Target, an ASCH domain-containing protein from bacteria: MQLERFSFGDGPALIDSLLALVLSGAKTATCWAARDGKLTEVGKRMVACDSTGTPRVVLETVALEQAPFDEVDEDFARAEGEGDLTLAWWREAHRAYFERNGGFDPKMLLWCERFRVVRLLQPWRDS

Starting antibody Fv: VH: QVQLQESGPGLVKPSQTLSLTCSFSGFSFSSDDEKIGWIRQPSGKGLEWLAHISWDDKKYYNPSLKSRLTISKDTSKNQVSLKITSVTAADTAVYFCARTDGYIHLLDSWGQGTLVTVSS VL: DIQMTQSTSSLSASVGDRVTITCRASQSVDDDLNWYQQKPGKAVKLLIYWADLLASGVPSRFSGSGSGTDYTLTISSLQQEDFATYFCQQTYLKHTTFGQGTKLEIK

Folding the sequences together gives this model.
């Protein structure tokens, strides 16, 4: 069994900053445009990588639902762990993200995932 | 579909070199930190890890056997090979190859094994 | 080196029984502990990884538990197809090692 690998965000700075939020426990949710497909399901385990492609953490999907961008609520925005944790900050950051990644529409459908950390990864140990 | 298959000589005389080949398919054995390893099992006994080789040609050996083991790969043929020198009856076993990686450490795909008997 | 010890080499049980198999490491392996099932003539099958995570396609009657040096594999209601040999493995070190195996036989 090979666990599927992914990275949060776009570009090295965002990839590493979002991963740090996951490792600290501040980020327990993520979303992506529904046009990109259903990329997980409840119970699926995946590996999050840093900006160099190095595996860092195993995550398990614990909830998955669809919502329009303008119907994402404050609890979900807080769970994404970014900025000041407000819905307003979340909306501005994600509008900008979707504009540079395939286009933005306030009614665009998102997959909204909640996840838990299963295991932190490290290279093989010699001793 | 990941598949691995062992091939070997069946019978080897004491003091000779045992050569084994693992032919694999269903994965690229490239940028994913994948390793292919060899495990053996003497009749009625437990499993003993022998060696791993990674896609970037790093080699890892069981320290108690290191002086007798050589692992190598031929990526053009999708093959990994193991040689064991100076064999004795203690090297009689079923030999398995299996896939793992350096961060997950799961032997998630195994071959069915090939029996090698060391007998005069 | 880390020695893995399965204190029971053979265990008899009946279909429907709850079965536990134990594995002890000579030092802490920090949940880097896997369980495998082996049947004659078949490829070895991964059951449990990282002490308690169920591998894909493995029935939910299998579970793992433990920490540090002491780990267990549990089959909650034994089925006919579960008669096999079970091995634990530590992957804490590059030099991975296996328990001696526990053979589960029909009573």
């Amino acid at each position: 069994m090979q666990l599927e690998r992914f990275s949060f965000g776009d570009g090295p700075a965002l990839i590493d900053s979002l991963l740090a939020l996951v490792l600290s426990g501040a980020k327990t949710a993520t979303c992506w445009a529904a046009r990109d497909g259903k990329l997980t399901e409840v119970g699926k385990r995946m590996v999050a990588c840093d900006s160099t492609g190095t595996p860092r953490v195993v995550l398990e999907t614990v909830a998955l639902e669809q919502a329009p961008f303008d119907e994402v609520d404050e609890d979900f925005a807080r769970a994404e762990g970014e900025g000041d944790l407000t819905l307003a900050w979340w909306r501005e950051a994600h509008r900008a993200y979707f504009e540079r990644n395939g286009g933005f529409d306030p009614k665009m459908l998102l997959w909204c995932e909640r996840f838990r950390v299963v295991r932190l990864l490290q290279p093989w140990r010699d001793s | 579909q990941v598949q691995l298959q062992e091939s070997g000589p069946g019978l080897v005389k004491p003091s000779q070199t045992l050569s084994l080949t693992c032919s694999f398919s269903g994965f690229s054995f490239s940028s994913d930190d994948e390793k292919i390893g060899w495990i053996r099992q003497p009749s009625g006994k437990g499993l003993e890890w022998l060696a791993h080789i990674s896609w970037d040609d790093k080699k890892y050996y069981n320290p108690s056997l290191k002086s007798r083991l050589t692992i190598s790969k031929d990526t053009s043929k999708n093959q990994v090979s193991l040689k064991i020198t100076s064999v004795t009856a203690a090297d009689t076993a079923v030999y398995f190859c299996a896939r793992t990686d350096g961060y997950i450490h799961l032997l998630d795909s195994w071959g069915q094994g090939t029996l090698v008997t060391v007998s005069s | 080196d880390i020695q893995m010890t399965q204190s029971t080499s053979s265990l008899s049980a009946s279909v429907g029984d709850r079965v536990t198999i134990t594995c002890r490491a000579s030092q802490s392996v920090d949940d880097d502990l896997n369980w495998y099932q082996q049947k004659p003539g078949k490829a070895v099958k991964l059951l449990i990884y990282w002490a308690d995570l169920l591998a894909s396609g493995v029935p939910s009657r299998f579970s793992g538990s433990g920490s540090g040096t002491d780990y267990t594999l549990t089959i909650s209601s034994l089925q006919q197809e579960d008669f096999a040999t079970y091995f634990c493995q530590q992957t804490y070190l590059k030099h991975t090692t296996f328990g001696q195996g526990t053979k589960l036989e029909i009573k």

The site brings together the target's N-terminus (Met1 to Arg5), its C-terminal tail (Leu121 to Ser127), the loop at Pro55, and strand residues Arg45, Val58, Val118 and Arg119. In the starting design, heavy-chain CDR-H3 reaches both termini, light-chain CDR-L2 covers the strands, and light-chain CDR-L3 runs along the tail.

All structures and binding effects here are computed predictions, not experimental findings. Numbering is sequential along each chain and follows no antibody scheme. Each variant is made from, and compared with, the best design so far, called the parent.

## Light-chain Tyr49 to Trp

Predicted binding is reduced after light-chain Tyr49 to Trp. In the parent, this framework tyrosine rests against target Met1 and hydrogen bonds to target Arg45. Tryptophan remains aromatic, but it is bulkier and lacks the hydroxyl, so it may be unable to do both jobs. The variant has no reliable modelled pose to check this against, and tyrosine stays.

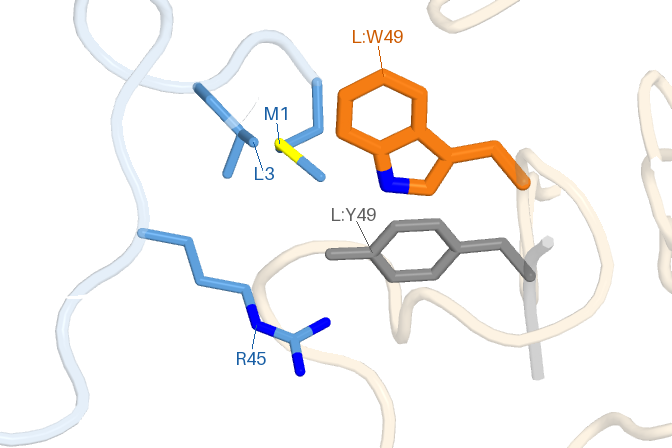
Light-chain Tyr49 to Trp near target Met1, Leu3 and Arg45, with the old side chain gray, the new one orange and target residues blue. The close-ups each come from a single predicted structure, whose polar contacts are dashed; the text goes by what most predictions agree on, which may be fewer bonds.

## Light-chain Tyr49 to Arg

Computed affinity after light-chain Tyr49 to Arg stands far below the parent's. This variant cannot be placed with confidence either. A positive charge beside target Arg45 would plausibly turn a hydrogen bond into repulsion, while also removing the ring that meets target Met1. Tyrosine is kept over both replacements.

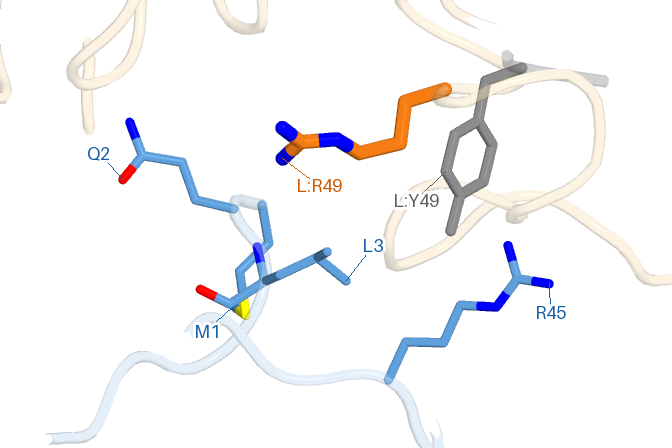
Light-chain Tyr49 to Arg, with target Met1, Gln2, Leu3 and Arg45.

## Heavy-chain Tyr103 to Gln, light-chain Asp32 to Gln

The variant combining heavy-chain Tyr103 to Gln with light-chain Asp32 to Gln is predicted to be a much weaker binder than the parent. The tyrosine lies against target Thr54, Pro55, Gln122 and Pro123, while the aspartate forms salt bridges with target Arg119 and Arg125.

The new arrangement is uncertain. Glutamine offers the prolines less nonpolar surface and the arginines no countercharge, so either mutation could be responsible. Neither is carried forward.

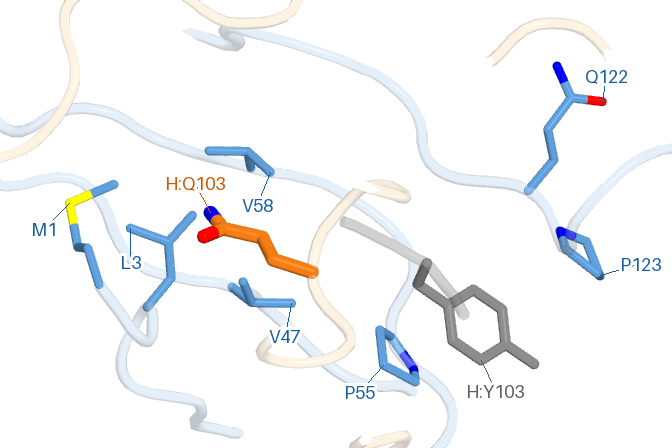
Heavy-chain Tyr103 to Gln, overlaid on the parent's pose, with target residues including Pro55, Gln122 and Pro123.

## Heavy-chain Tyr103 to Ser

Heavy-chain Tyr103 to Ser behaves as a compromised binder in the predictions. No dependable pose emerges, but a short, polar serine probably cannot cover the surface that tyrosine occupies around target Pro55 and Pro123. The parent is unchanged.

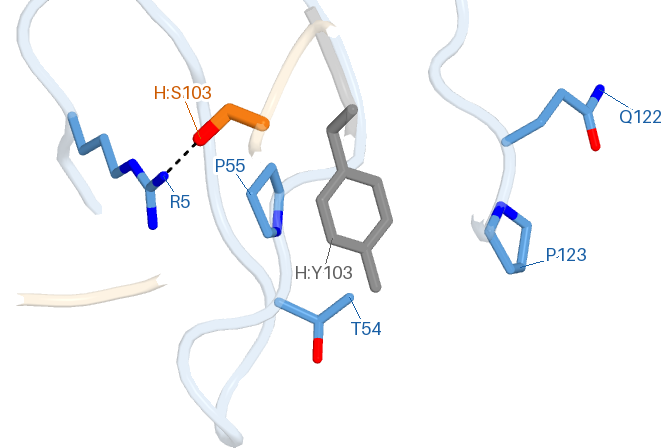
Heavy-chain Tyr103 to Ser, with target Arg5, Thr54, Pro55, Gln122 and Pro123.

## Heavy-chain Gly102 to Ala and Ile104 to Leu

With heavy-chain Gly102 to Ala and Ile104 to Leu, modelled binding strength grows. Isoleucine only grazes target Leu3, Val47 and Leu121, whereas leucine settles against Leu3 and Leu121. Alanine, like the glycine before it, makes marginal contact with target Gln122, Pro123 and Trp124. Elsewhere, heavy-chain Tyr60 leaves target Trp124, and light-chain Asp30 loses its backbone hydrogen bond to target Arg119.

Leucine's different branching may fit the hydrophobic patch better, and alanine may stiffen the loop, but their effects cannot be separated. Both mutations enter the new parent.

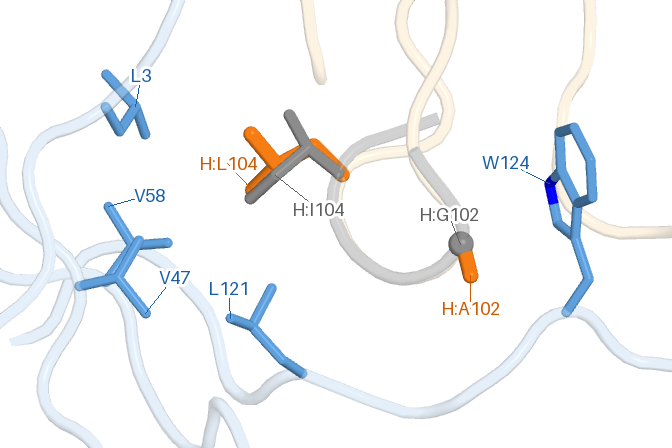
Heavy-chain Gly102 to Ala and Ile104 to Leu, with target Leu3, Val47, Val58, Leu121 and Trp124.

## Heavy-chain Asp101 to Gly

Predicted binding is sharply reduced after heavy-chain Asp101 to Gly. The aspartate forms a salt bridge with target Arg5, and glycine makes no lasting contact in its place. Heavy-chain Leu104 also comes away from target Leu3 and Leu121, and light-chain Tyr49 loses its hydrogen bond to target Arg45, although light-chain Asp30 regains its backbone bond to target Arg119.

These wider changes suggest that glycine loosens CDR-H3 as well as removing a charge pair. Aspartate is retained.

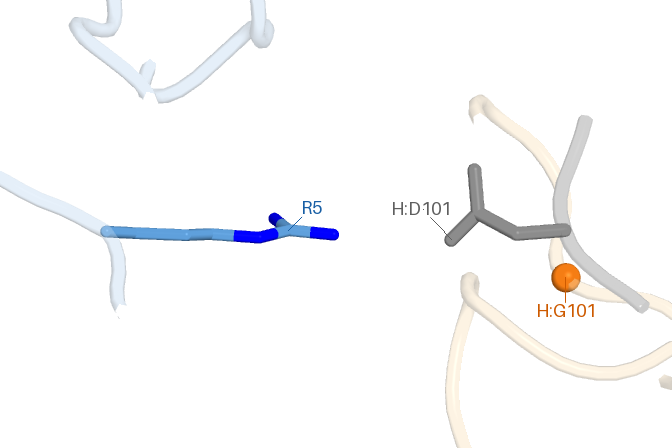
Heavy-chain Asp101 to Gly beside target Arg5.

## Heavy-chain Tyr103 to Leu

Set against the parent, the heavy-chain Tyr103 to Leu variant is predicted to be a much stronger binder. Tyrosine in this parent touches target Thr54, Pro55, Leu121, Gln122 and Pro123, and leucine keeps only Pro55 and Leu121. Meanwhile, heavy-chain Thr100 and Ala102 and light-chain Thr91 close in on target Trp124. Heavy-chain Leu104 gives up target Leu121, heavy-chain His105 its hydrogen bond to target Trp124, and light-chain Tyr92 its backbone bond to target Arg125.

My reading is that leucine supplies the hydrophobic contact that serine cannot, while being compact enough to let neighbouring residues gather around the tryptophan. A mutation can shrink its own footprint and still help the interface. This variant becomes the parent.

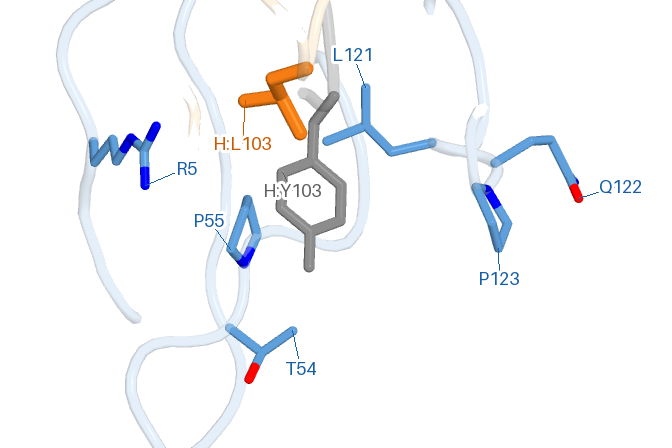
Heavy-chain Tyr103 to Leu, with target residues including Thr54, Pro55, Leu121 and Pro123.

## Heavy-chain Leu103 to Ala, light-chain Tyr92 to Gln

Heavy-chain Leu103 to Ala with light-chain Tyr92 to Gln behaves as a severely compromised binder in the model. Leucine's packing against target Pro55 and Leu121 gives way to glancing contact with target Arg5 and Leu121. The glutamine still lies against target Arg125, as tyrosine does, and light-chain Leu93 joins it there. Backbone hydrogen bonds from light-chain Asp31 to target Arg119 and from light-chain Leu54 to target Arg45 disappear.

Too small a side chain at heavy-chain 103 would fit the serine result, though the light-chain mutation may contribute. Both are dropped.

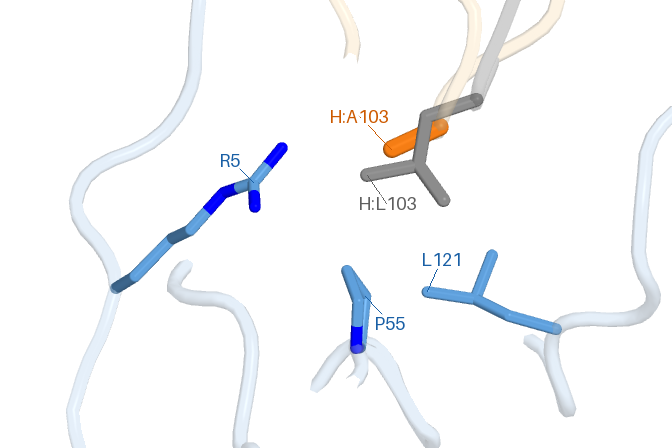
Heavy-chain Leu103 to Ala, with target Arg5, Pro55 and Leu121.

## Heavy-chain His105 to Phe, light-chain Trp50 to Gln

With heavy-chain His105 to Phe and light-chain Trp50 to Gln, expected binding strength shrinks greatly. In the parent, the histidine sits against target Trp124, and the light-chain tryptophan spans target Val58, Val118, Arg119 and Leu121. Glutamine would be a poor cover for that broad, mostly hydrophobic patch. Without a trustworthy pose or either single mutant, however, the phenylalanine remains a possible cause too. Neither is kept.

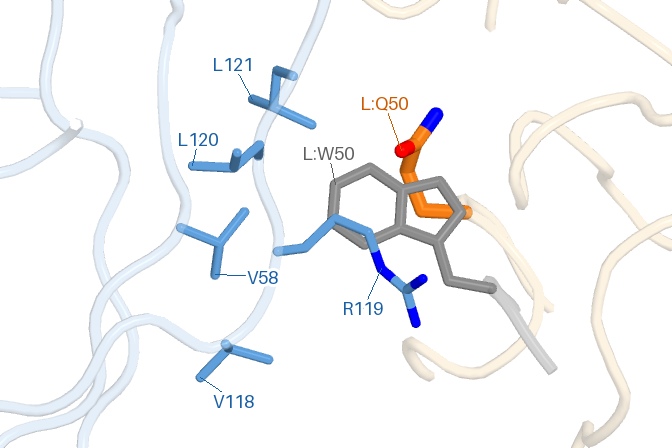
Light-chain Trp50 to Gln, with target Val58, Val118, Arg119, Leu120 and Leu121.

## Light-chain Ala55 to Glu

Predicted binding is essentially unchanged after light-chain Ala55 to Glu. Both side chains merely brush target Met1, which suggests a peripheral position with room for a charge. Light-chain Asp31 loses its backbone bond to target Arg119, and light-chain Tyr49 its packing against target Met1, at no evident net cost. The parent keeps alanine.

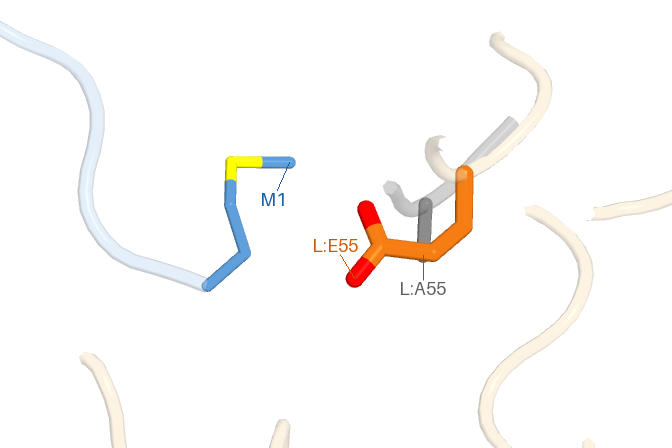
Light-chain Ala55 to Glu beside target Met1.

## Heavy-chain His105 to Lys

Computed affinity after heavy-chain His105 to Lys stands about level with the parent's. Lysine preserves the contact with target Trp124, presumably through its long aliphatic stem, so a ring seems unnecessary here. Its positive charge also comes close to target Arg125, which may offset any benefit. Histidine stays.

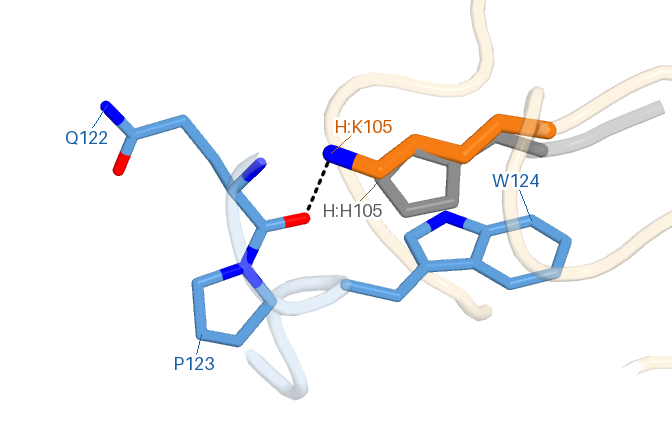
Heavy-chain His105 to Lys, with target Gln122, Pro123 and Trp124.

## Heavy-chain Asp32 to Ile

The heavy-chain Asp32 to Ile variant is predicted to be a weaker binder than the parent. This position has a backbone hydrogen bond to target Arg5 in the starting design, but neither the current parent's aspartate nor the isoleucine touches the target consistently. The contacts therefore do not explain the loss. Longer-range attraction to an arginine-rich site is one possible role for the aspartate, which is retained.

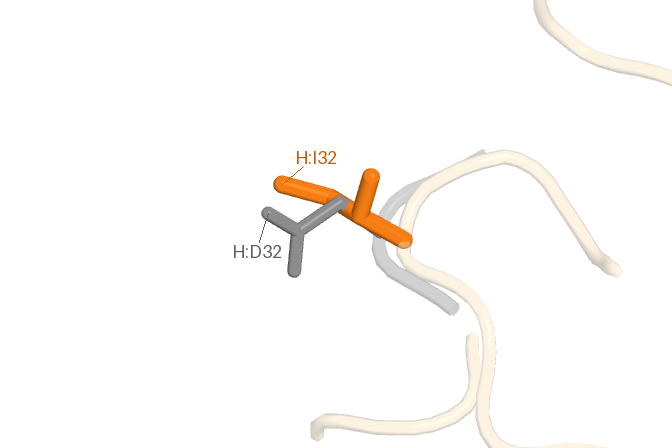
Heavy-chain Asp32 to Ile, with no target residue near enough to draw.

## Light-chain Leu53 to Ala and Leu93 to Gln

Light-chain Leu53 to Ala with Leu93 to Gln gives a heavily compromised binder in the predictions. Leu53 normally leans on target Arg45 and Val118, while Leu93 contacts target Ser127 and makes a backbone hydrogen bond to target Trp124. The variant's pose is unresolved. Shortening one leucine and making the other polar could weaken packing at the strands, the tail or both. The parent keeps both leucines.

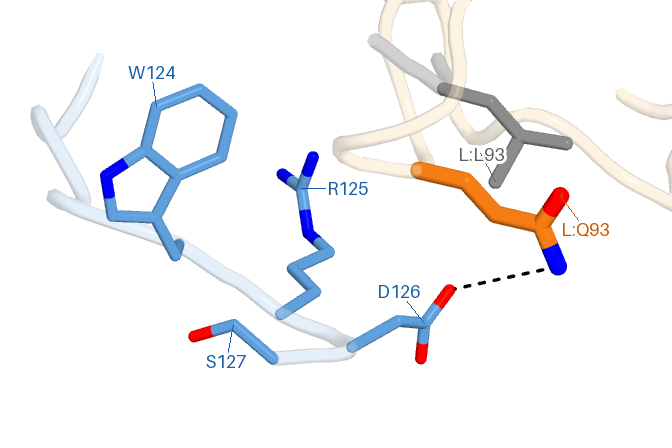
Light-chain Leu93 to Gln, with target Trp124, Arg125, Asp126 and Ser127.

## Heavy-chain His105 to Val

For the heavy-chain His105 to Val variant, modelled binding strength falls steeply. Histidine rests on target Trp124, and no convincing pose is found with valine. Since lysine is tolerated, reach and shape probably matter more than aromaticity: valine may be too short, or its branching near the backbone may distort the loop. The mutation is discarded.

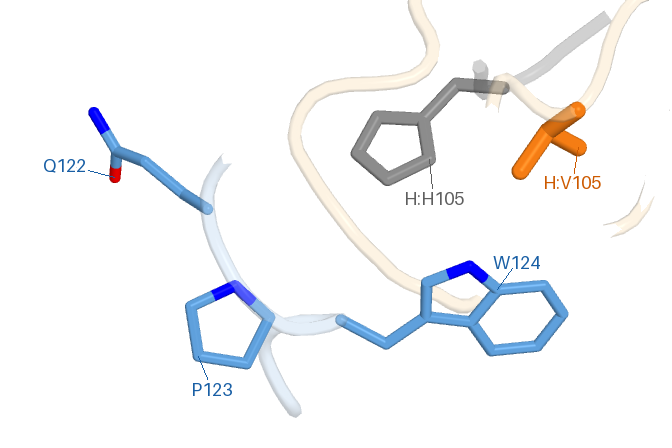
Heavy-chain His105 to Val, with target Gln122, Pro123 and Trp124.

## What the predictions favor

The best design carries heavy-chain Gly102 to Ala, Tyr103 to Leu and Ile104 to Leu, with the light chain unchanged. Its interface is confidently modelled, and its predicted binding is far better than the starting design's.

Final Fv: VH: QVQLQESGPGLVKPSQTLSLTCSFSGFSFSSDDEKIGWIRQPSGKGLEWLAHISWDDKKYYNPSLKSRLTISKDTSKNQVSLKITSVTAADTAVYFCARTDALLHLLDSWGQGTLVTVSS VL: DIQMTQSTSSLSASVGDRVTITCRASQSVDDDLNWYQQKPGKAVKLLIYWADLLASGVPSRFSGSGSGTDYTLTISSLQQEDFATYFCQQTYLKHTTFGQGTKLEIK

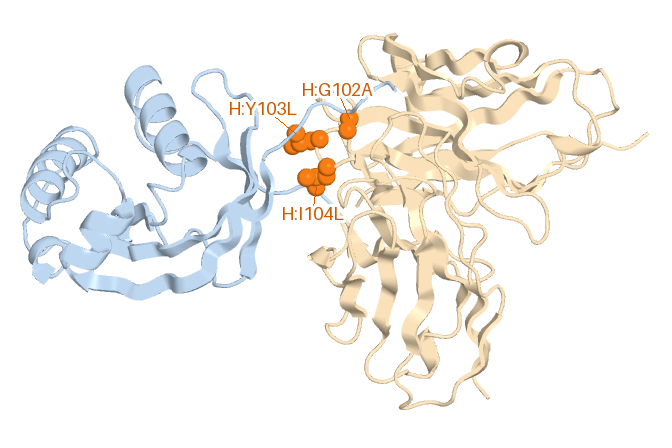
The final complex, with the target pale blue, the binder pale orange and side chains that differ from the start as orange spheres.

The predictions favor medium-sized hydrophobic side chains in heavy-chain CDR-H3. The clearest case is Leu103, against target Pro55 and Leu121. Heavy-chain Ala102 and Leu104, supported only as a pair, meet target Trp124 and Leu3 respectively. Heavy-chain 105 appears to need enough reach to lie against Trp124, which histidine and lysine both provide.

On the light chain, they favor Tyr49, with its ring and hydroxyl, for target Met1 and Arg45. Light-chain Trp50 and Leu53 over the strands, and Tyr92 and Leu93 along the tail, also look worth keeping, although that evidence comes from double mutants.

Around this core, the modelled interface pairs opposite charges: heavy-chain Asp33 with target Arg5, light-chain Asp32 with target Arg119 and Arg125, and light-chain Lys94 with target Asp126. None of these is tested alone. Heavy-chain Asp101 and Asp32 are each preferred to the replacement tried, even though neither holds a steady target contact in the final complex.

The predictions argue against small or polar residues at heavy-chain 103, glycine at heavy-chain 101, valine at heavy-chain 105, isoleucine at heavy-chain 32, and tryptophan or especially arginine at light-chain 49.